Scientist: What is the target?

Colleague: A 4Fe-4S ferredoxin-type domain-containing protein, from a family known for holding iron-sulfur clusters.

Scientist: The target sequence is MPKIEVDDSYCKGCGLCVDFCPQGIIELDQDVITAKGCHPARLVDENKCTGCANCATMCPDVAIKVWR

The starting minibinder is SRWMREMRKVVNKLLYAKKKEYRKVAKDVIKLIEILLEEAKRESSRRMRRMISYMVLVLYLKGETIFERLGDKKLAKLFEDLEKIVEEEIKKLQ

Backbone model:
Amino acid sequence: MPKIEVDDSYCKGCGLCVDFCPQGIIELDQDVITAKGCHPARLVDENKCTGCANCATMCPDVAIKVWR
Amino acid sequence: SRWMREMRKVVNKLLYAKKKEYRKVAKDVIKLIEILLEEAKRESSRRMRRMISYMVLVLYLKGETIFERLGDKKLAKLFEDLEKIVEEEIKKLQ
Repeated sequence: MPKIEVDDSYCKGCGLCVDFCPQGIIELDQDVITAKGCHPARLVDENKCTGCANCATMCPDVAIKVWR
Repeated sequence: SRWMREMRKVVNKLLYAKKKEYRKVAKDVIKLIEILLEEAKRESSRRMRRMISYMVLVLYLKGETIFERLGDKKLAKLFEDLEKIVEEEIKKLQ
């Protein structure tokens, strides 16, 4: 099953992955604040991820890994 | 889109580059950036110009980040400096 993994230590919460996910299944997690004061990205529906890697490709922090 | 596919290809080259490949991969990233900037100048859609602008900025920032992680501070600095220069060109595309 395709999935993503977000490394909160790198993610600064810029939101590009949210904008570029064609399935619309990534959000900034408002329930989490990292040590840097950022809301990290998370996948909200694991069953809809296609493994397209748009999120990882657009992440300027290189914080997202895609598994197929 | 075609540009997302090309971007993914060059990002993968960055992520898995061996030391002897660093300069070639850096050139490949810069070539794609140049192509994207020329495409943005021809693009009539405001939304599409904004999307292309984000791709350019991300490529520079990824180049900086990845070469820092690979330990090539000279190439990381090059991408940092180029990003600052291109920010003004990107404002014109907005």

Where do they meet?

Colleague: The target offers Leu16, Phe20, Asn54, Ala56, Thr57 and Met58 on helices, and Tyr10 and the Cys59 to Val62 stretch on loops. The binder faces them with its first and third helices. All structures and outcomes here are computed, with no experiment to confirm them.

Scientist: What does the swap R69N do in the binder's third helix?

Colleague: It is predicted to impair binding severely. Arg69 lies against the target's Tyr10 and Val62 and hydrogen-bonds to the backbone of Asp61 and Val62. Asparagine is probably too short to do the same, and the mutant cannot be placed reliably.

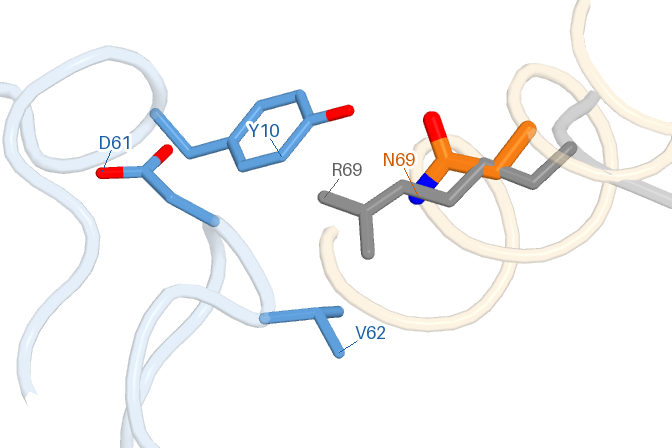
R69N beside target Tyr10, Asp61 and Val62, with the old side chain gray, the new one orange and target residues blue. The close-ups each come from a single predicted structure, whose polar contacts are dashed; a bond that most other predictions lack is treated as absent in the text.

Scientist: And something larger there, R69Y?

Colleague: That underperforms badly in silico, again with an uncertain pose. Tyrosine has length, but a rigid ring with one hydroxyl seems a poor substitute for arginine's flexible, donor-rich side chain.

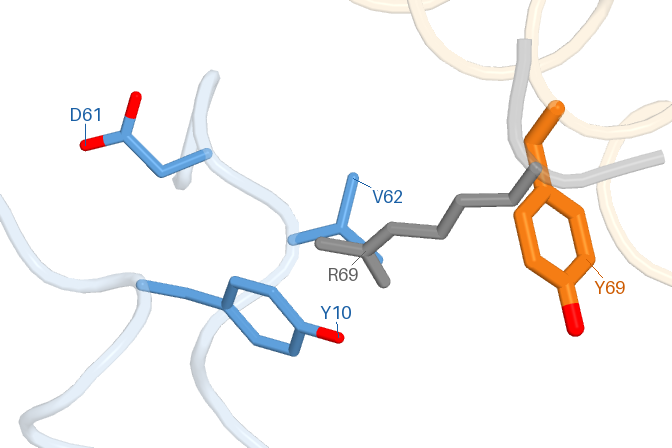
R69Y with target Tyr10, Asp61 and Val62.

Scientist: What about M7V in the first helix, with A76V in the fourth?

Colleague: The pair is predicted to impair binding. The binder's Met7 rests on target Thr57 and Met58, whereas the shorter valine only grazes Thr57. Binder position 76 has no lasting contact either way. Binder Thr65 gains contacts with target Pro60 and Asp61, apparently without compensating, but neither swap is tested alone.

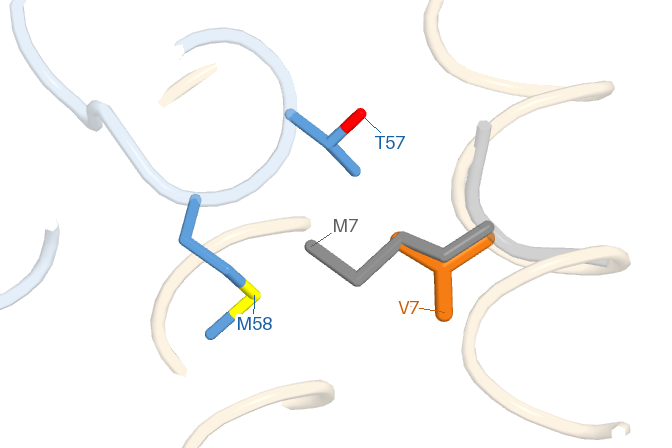
M7V with target Thr57 and Met58.

Scientist: K62F with T65V, both in the third helix?

Colleague: This mutant underperforms by a wide margin in silico. The binder's Lys62 hydrogen-bonds to the backbone of target Ala56 and Cys59 and leans on Thr57, while its Thr65 touches target Val62. Both replacements lack polar groups, and no dependable pose emerges. Losing lysine's bonds is a plausible cause, though the swaps can't be separated.

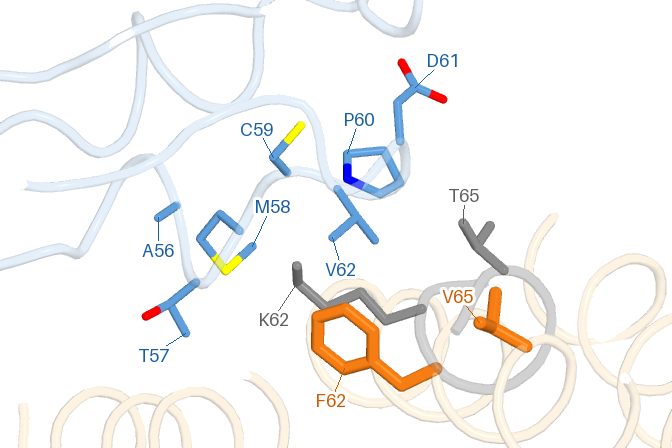
K62F and T65V laid onto the earlier pose, with target Ala56 through Val62.

Scientist: How does E34R fare, in the second helix?

Colleague: It underperforms in silico. Neither residue makes steady contact with the target, although binder Met7 loses touch with target Met58. The charge reversal might act indirectly, but the contacts don't settle it.

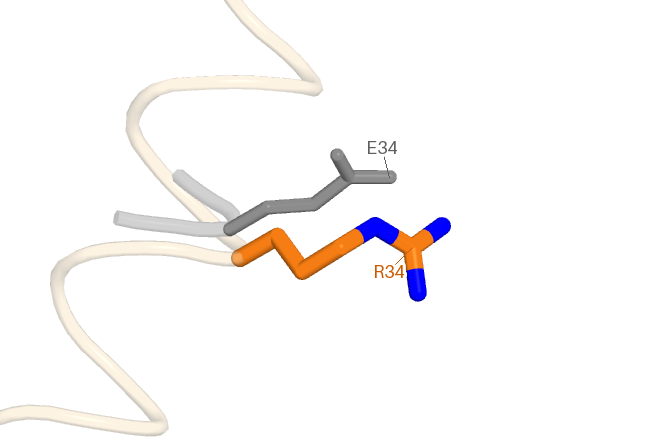
E34R, with no target residue close enough to draw.

Scientist: And R69V?

Colleague: It is predicted to impair binding, though less than the earlier swaps there. A pose survives, but valine has no steady hold on the target, and binder Thr65 and Ile66 both leave target Val62. Binder Val11 picks up target Thr57. I infer that arginine helps keep its end of the helix against the loop.

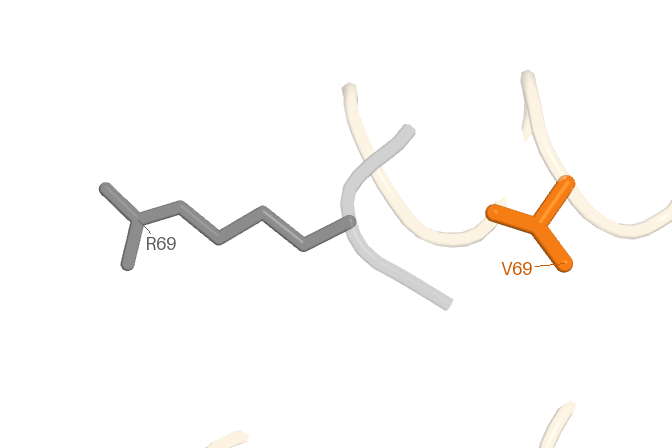
R69V with the old binder laid onto the new pose, and no target residue close enough to draw.

Scientist: Is R69L any different?

Colleague: It underperforms heavily in silico, with no trustworthy placement. Leucine has a nonpolar surface to offer, but its side chain cannot bond to the target's backbone. Why valine fares less badly is unclear.

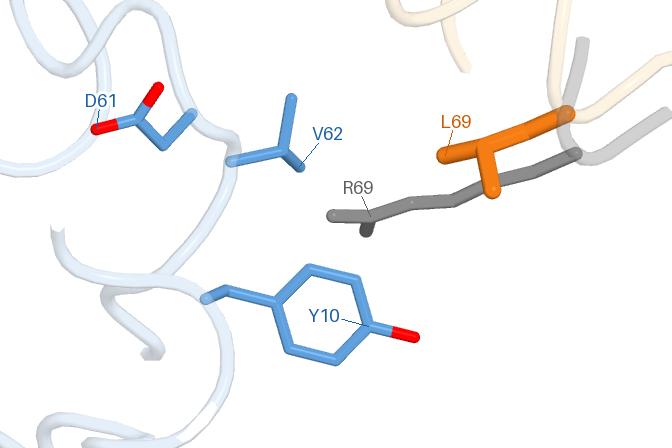
R69L with target Tyr10, Asp61 and Val62.

Scientist: What happens with Y54W and V58Y in the third helix?

Colleague: Together they are predicted to impair binding greatly. The binder's Tyr54 sits on target Leu16, and its Val58 on target Met58 and Pro60. Both swaps add bulk, and the pose becomes uncertain. Crowding is a reasonable guess, from either or both.

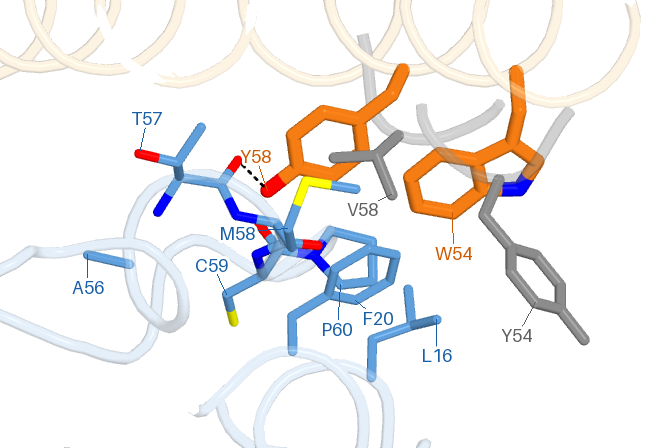
V58Y and Y54W with target Leu16, Phe20 and Ala56 through Pro60.

Scientist: I66V combined with R69N?

Colleague: In silico it underperforms sharply, without a reliable pose. Valine trims the binder's Ile66, which touches target Val62. R69N does similar harm alone, so we learn little about I66V beyond its not rescuing the mutant.

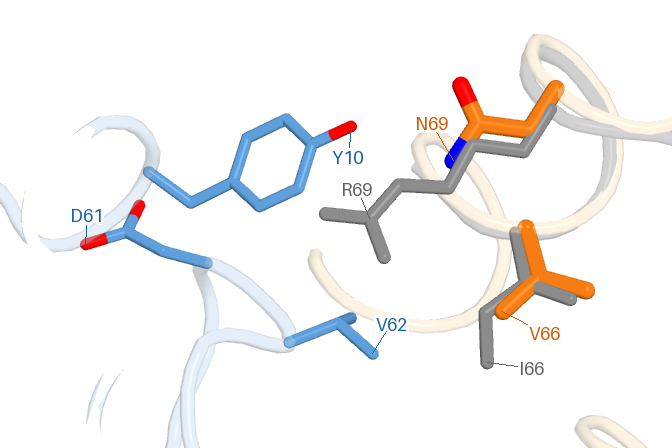
R69N and I66V laid onto the earlier pose, with target Tyr10, Asp61 and Val62.

Scientist: How about M7L with K62R?

Colleague: A large impairment of binding is predicted. Leucine keeps binder position 7 hydrophobic beside target Thr57 and Met58, and arginine keeps position 62 positive beside the target's backbone, yet the complex can't be placed with confidence. Shape may matter as much as chemical class, though either swap could be responsible.

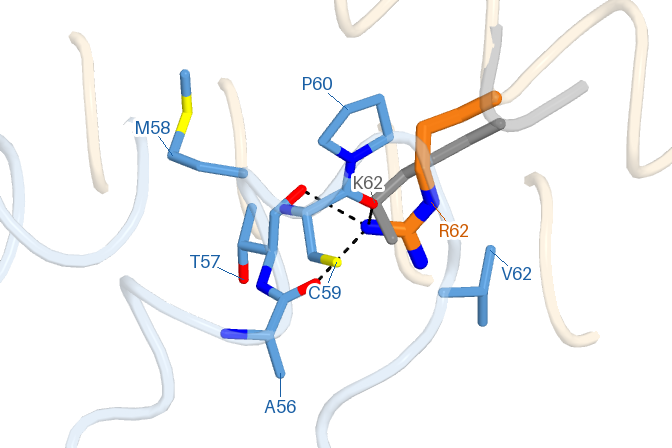
K62R with target Ala56 through Pro60 and Val62.

Scientist: And Y54R with R69A?

Colleague: That also underperforms badly in silico and has no settled pose. It puts a charge where the binder meets target Leu16 and removes the side chain that bonds to the target's loop. Either could hurt.

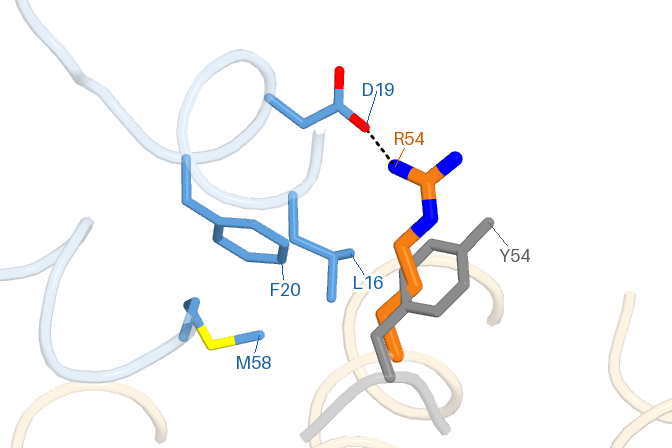
Y54R with target Leu16, Asp19, Phe20 and Met58.

Scientist: What does Y54I do?

Colleague: It is predicted to improve binding greatly, and becomes the best design so far. Isoleucine rests on target Leu16 just as tyrosine does, so the contacts alone don't explain the gain. A compact, wholly nonpolar side chain may fit this hydrophobic patch better.

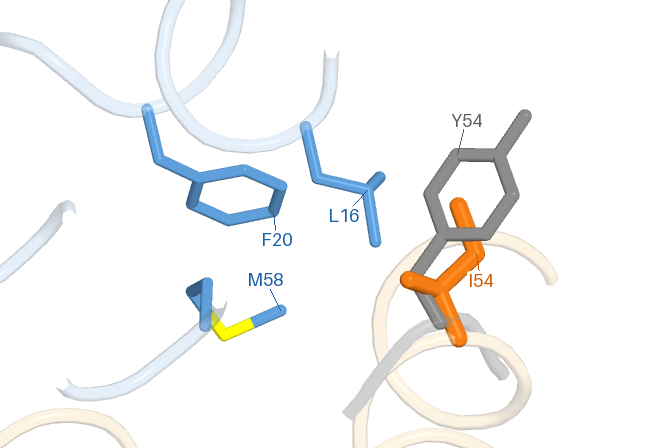
Y54I with target Leu16, Phe20 and Met58.

Scientist: With Y54I carried forward, what about V11N in the first helix plus K62N?

Colleague: The mutant underperforms the best design so far by a long way in silico. Binder Asn11 bonds to the backbone of target Thr57, which valine only brushes. But binder Asn62 touches just target Val62, giving up lysine's bonds to Ala56 and Cys59 and its contact with Thr57 and Pro60. The new bond evidently doesn't secure a gain, though blame can't be assigned.

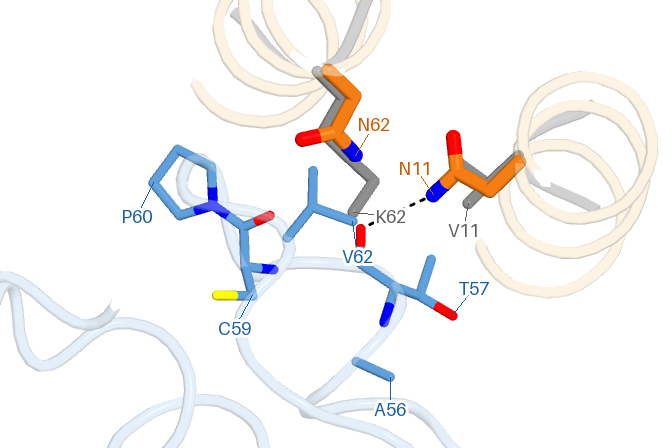
K62N and V11N with target Ala56, Thr57, Cys59, Pro60 and Val62.

Scientist: And K62Y alone?

Colleague: It is predicted to impair binding severely. Tyrosine keeps the bonds to the target's Ala56 and Cys59 backbone, adds one to Thr57 and also reaches Val62. Meanwhile binder Met7 loses target Thr57, and binder Thr65 loses target Val62. The ring may gain its contacts at its neighbours' expense, and the lost charge might matter too.

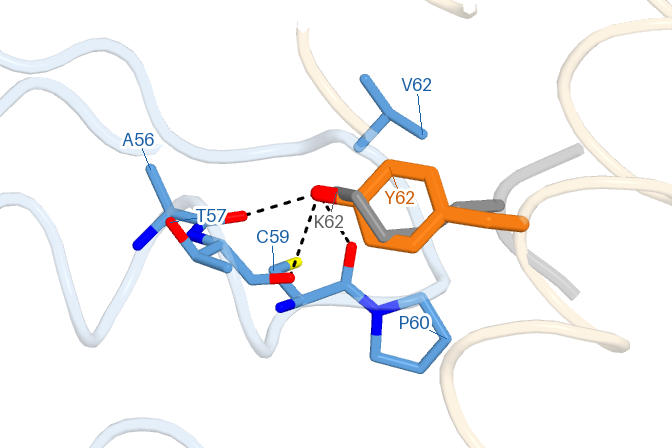
K62Y with target Ala56, Thr57, Cys59, Pro60 and Val62.

Scientist: L15N, in the first helix?

Colleague: Predicted binding is essentially unchanged, so the swap isn't kept. The binder's Leu15 only skims target Val62, and asparagine has no lasting contact. Binder Arg8 trades its bond to the backbone of target Cys52 for one to Asn54, and joins binder Val11 against target Thr57. Position 15 looks peripheral.

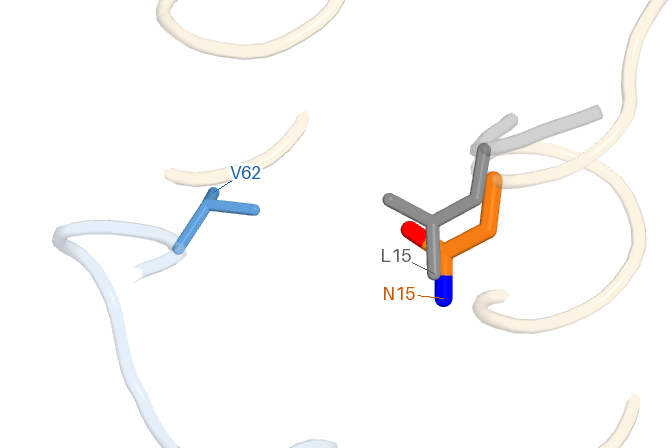
L15N with target Val62.

Scientist: What about M4V in the first helix, with K62T?

Colleague: It performs about the same in silico and isn't kept either. The binder's Met4 spans target Phe20, Asn54, Thr57 and Met58, while valine retains only Asn54. Threonine loses lysine's backbone bonds and just brushes target Cys59, Pro60 and Val62. Binder Met55 also leaves target Met58, though binder Arg8 gains target Thr57. The contacts don't explain the tie, but it shows that Met4 and Lys62 can be replaced, at least together.

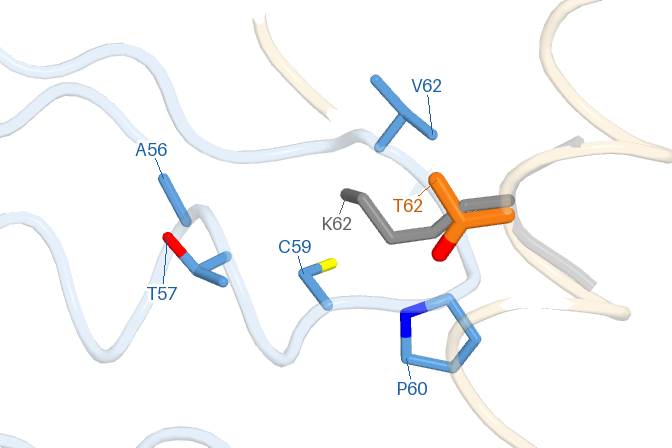
K62T with target Ala56, Thr57, Cys59, Pro60 and Val62.

Scientist: And M4R?

Colleague: That underperforms drastically in silico. Arginine gives up methionine's broad contact and only grazes target Asn54. Binder Ile54 also comes off target Leu16, although binder Arg8 gains a bond to target Asn54. Since valine is tolerated in the previous pair, the likely trouble is a long, charged side chain at a largely nonpolar patch.

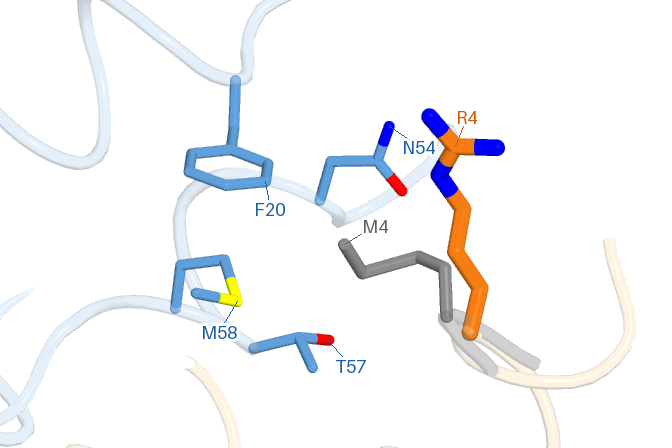
M4R with target Phe20, Asn54, Thr57 and Met58.

Scientist: M55K, in the third helix?

Colleague: It is predicted to impair binding strongly. The binder's Met55 lies against target Met58, and lysine keeps no steady contact. Burying a charge beside that methionine is probably too costly.

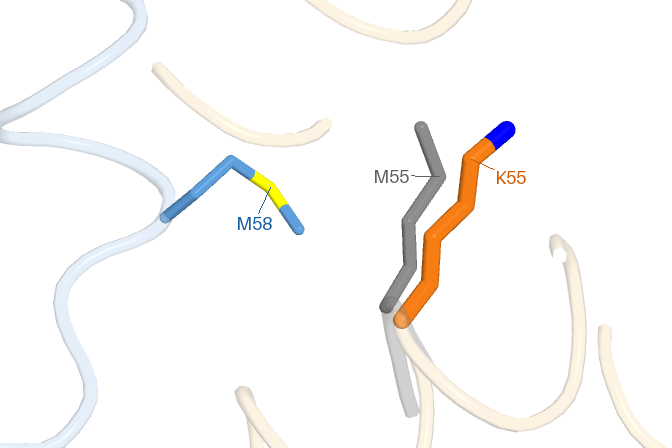
M55K with target Met58.

Scientist: What about R8K in the first helix, with I85K in the fourth?

Colleague: This mutant outperforms the best design so far in silico and takes its place. Binder Lys8 keeps arginine's bond to the backbone of target Cys52, adds one to Asn54, and nestles against Asn54 and Thr57. Binder Lys62 gains target Val62, while binder Met7 loses target Met58. Position 85 stays off the interface. That makes Lys8 the likelier contributor, but neither swap is isolated.

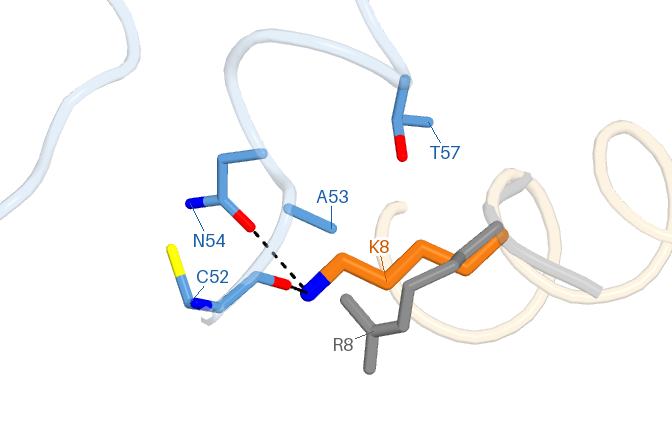
R8K with target Cys52, Ala53, Asn54 and Thr57.

Scientist: So which design is best overall?

Colleague: The one carrying Y54I, R8K and I85K. It far outperforms the start in silico, with a confidently predicted interface.

Its sequence is SRWMREMKKVVNKLLYAKKKEYRKVAKDVIKLIEILLEEAKRESSRRMRRMISIMVLVLYLKGETIFERLGDKKLAKLFEDLEKKVEEEIKKLQ

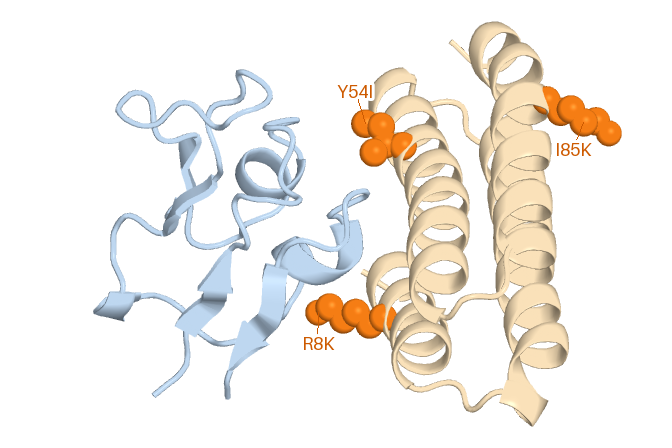
The whole final complex, with the target pale blue, the binder pale orange and the changed side chains as orange spheres.

Scientist: What does this target want from a binder?

Colleague: The predictions favor nonpolar side chains over the target's Leu16, Phe20, Met58 and Pro60. On the binder, that means a compact isoleucine at 54, methionines at 4, 51 and 55, and Val58 and Leu61. Binder Met7 covers target Thr57, and Thr65 and Ile66 meet target Val62.

They also favor long, flexible hydrogen-bond donors reaching the target's backbone: Arg69 for Asp61 and Val62, Lys62 for Ala56 and Cys59, and Lys8 for Cys52. Arg69 has the firmest support, since every mutant replacing it underperforms in silico, whereas Lys62 can give way to threonine alongside M4V.

They argue against positive charges at binder positions 4 and 55, aromatic rings at 62 and, less certainly, added bulk at 54 and 58 together. They also caution against judging a swap by its own new contacts, because its neighbours can lose theirs.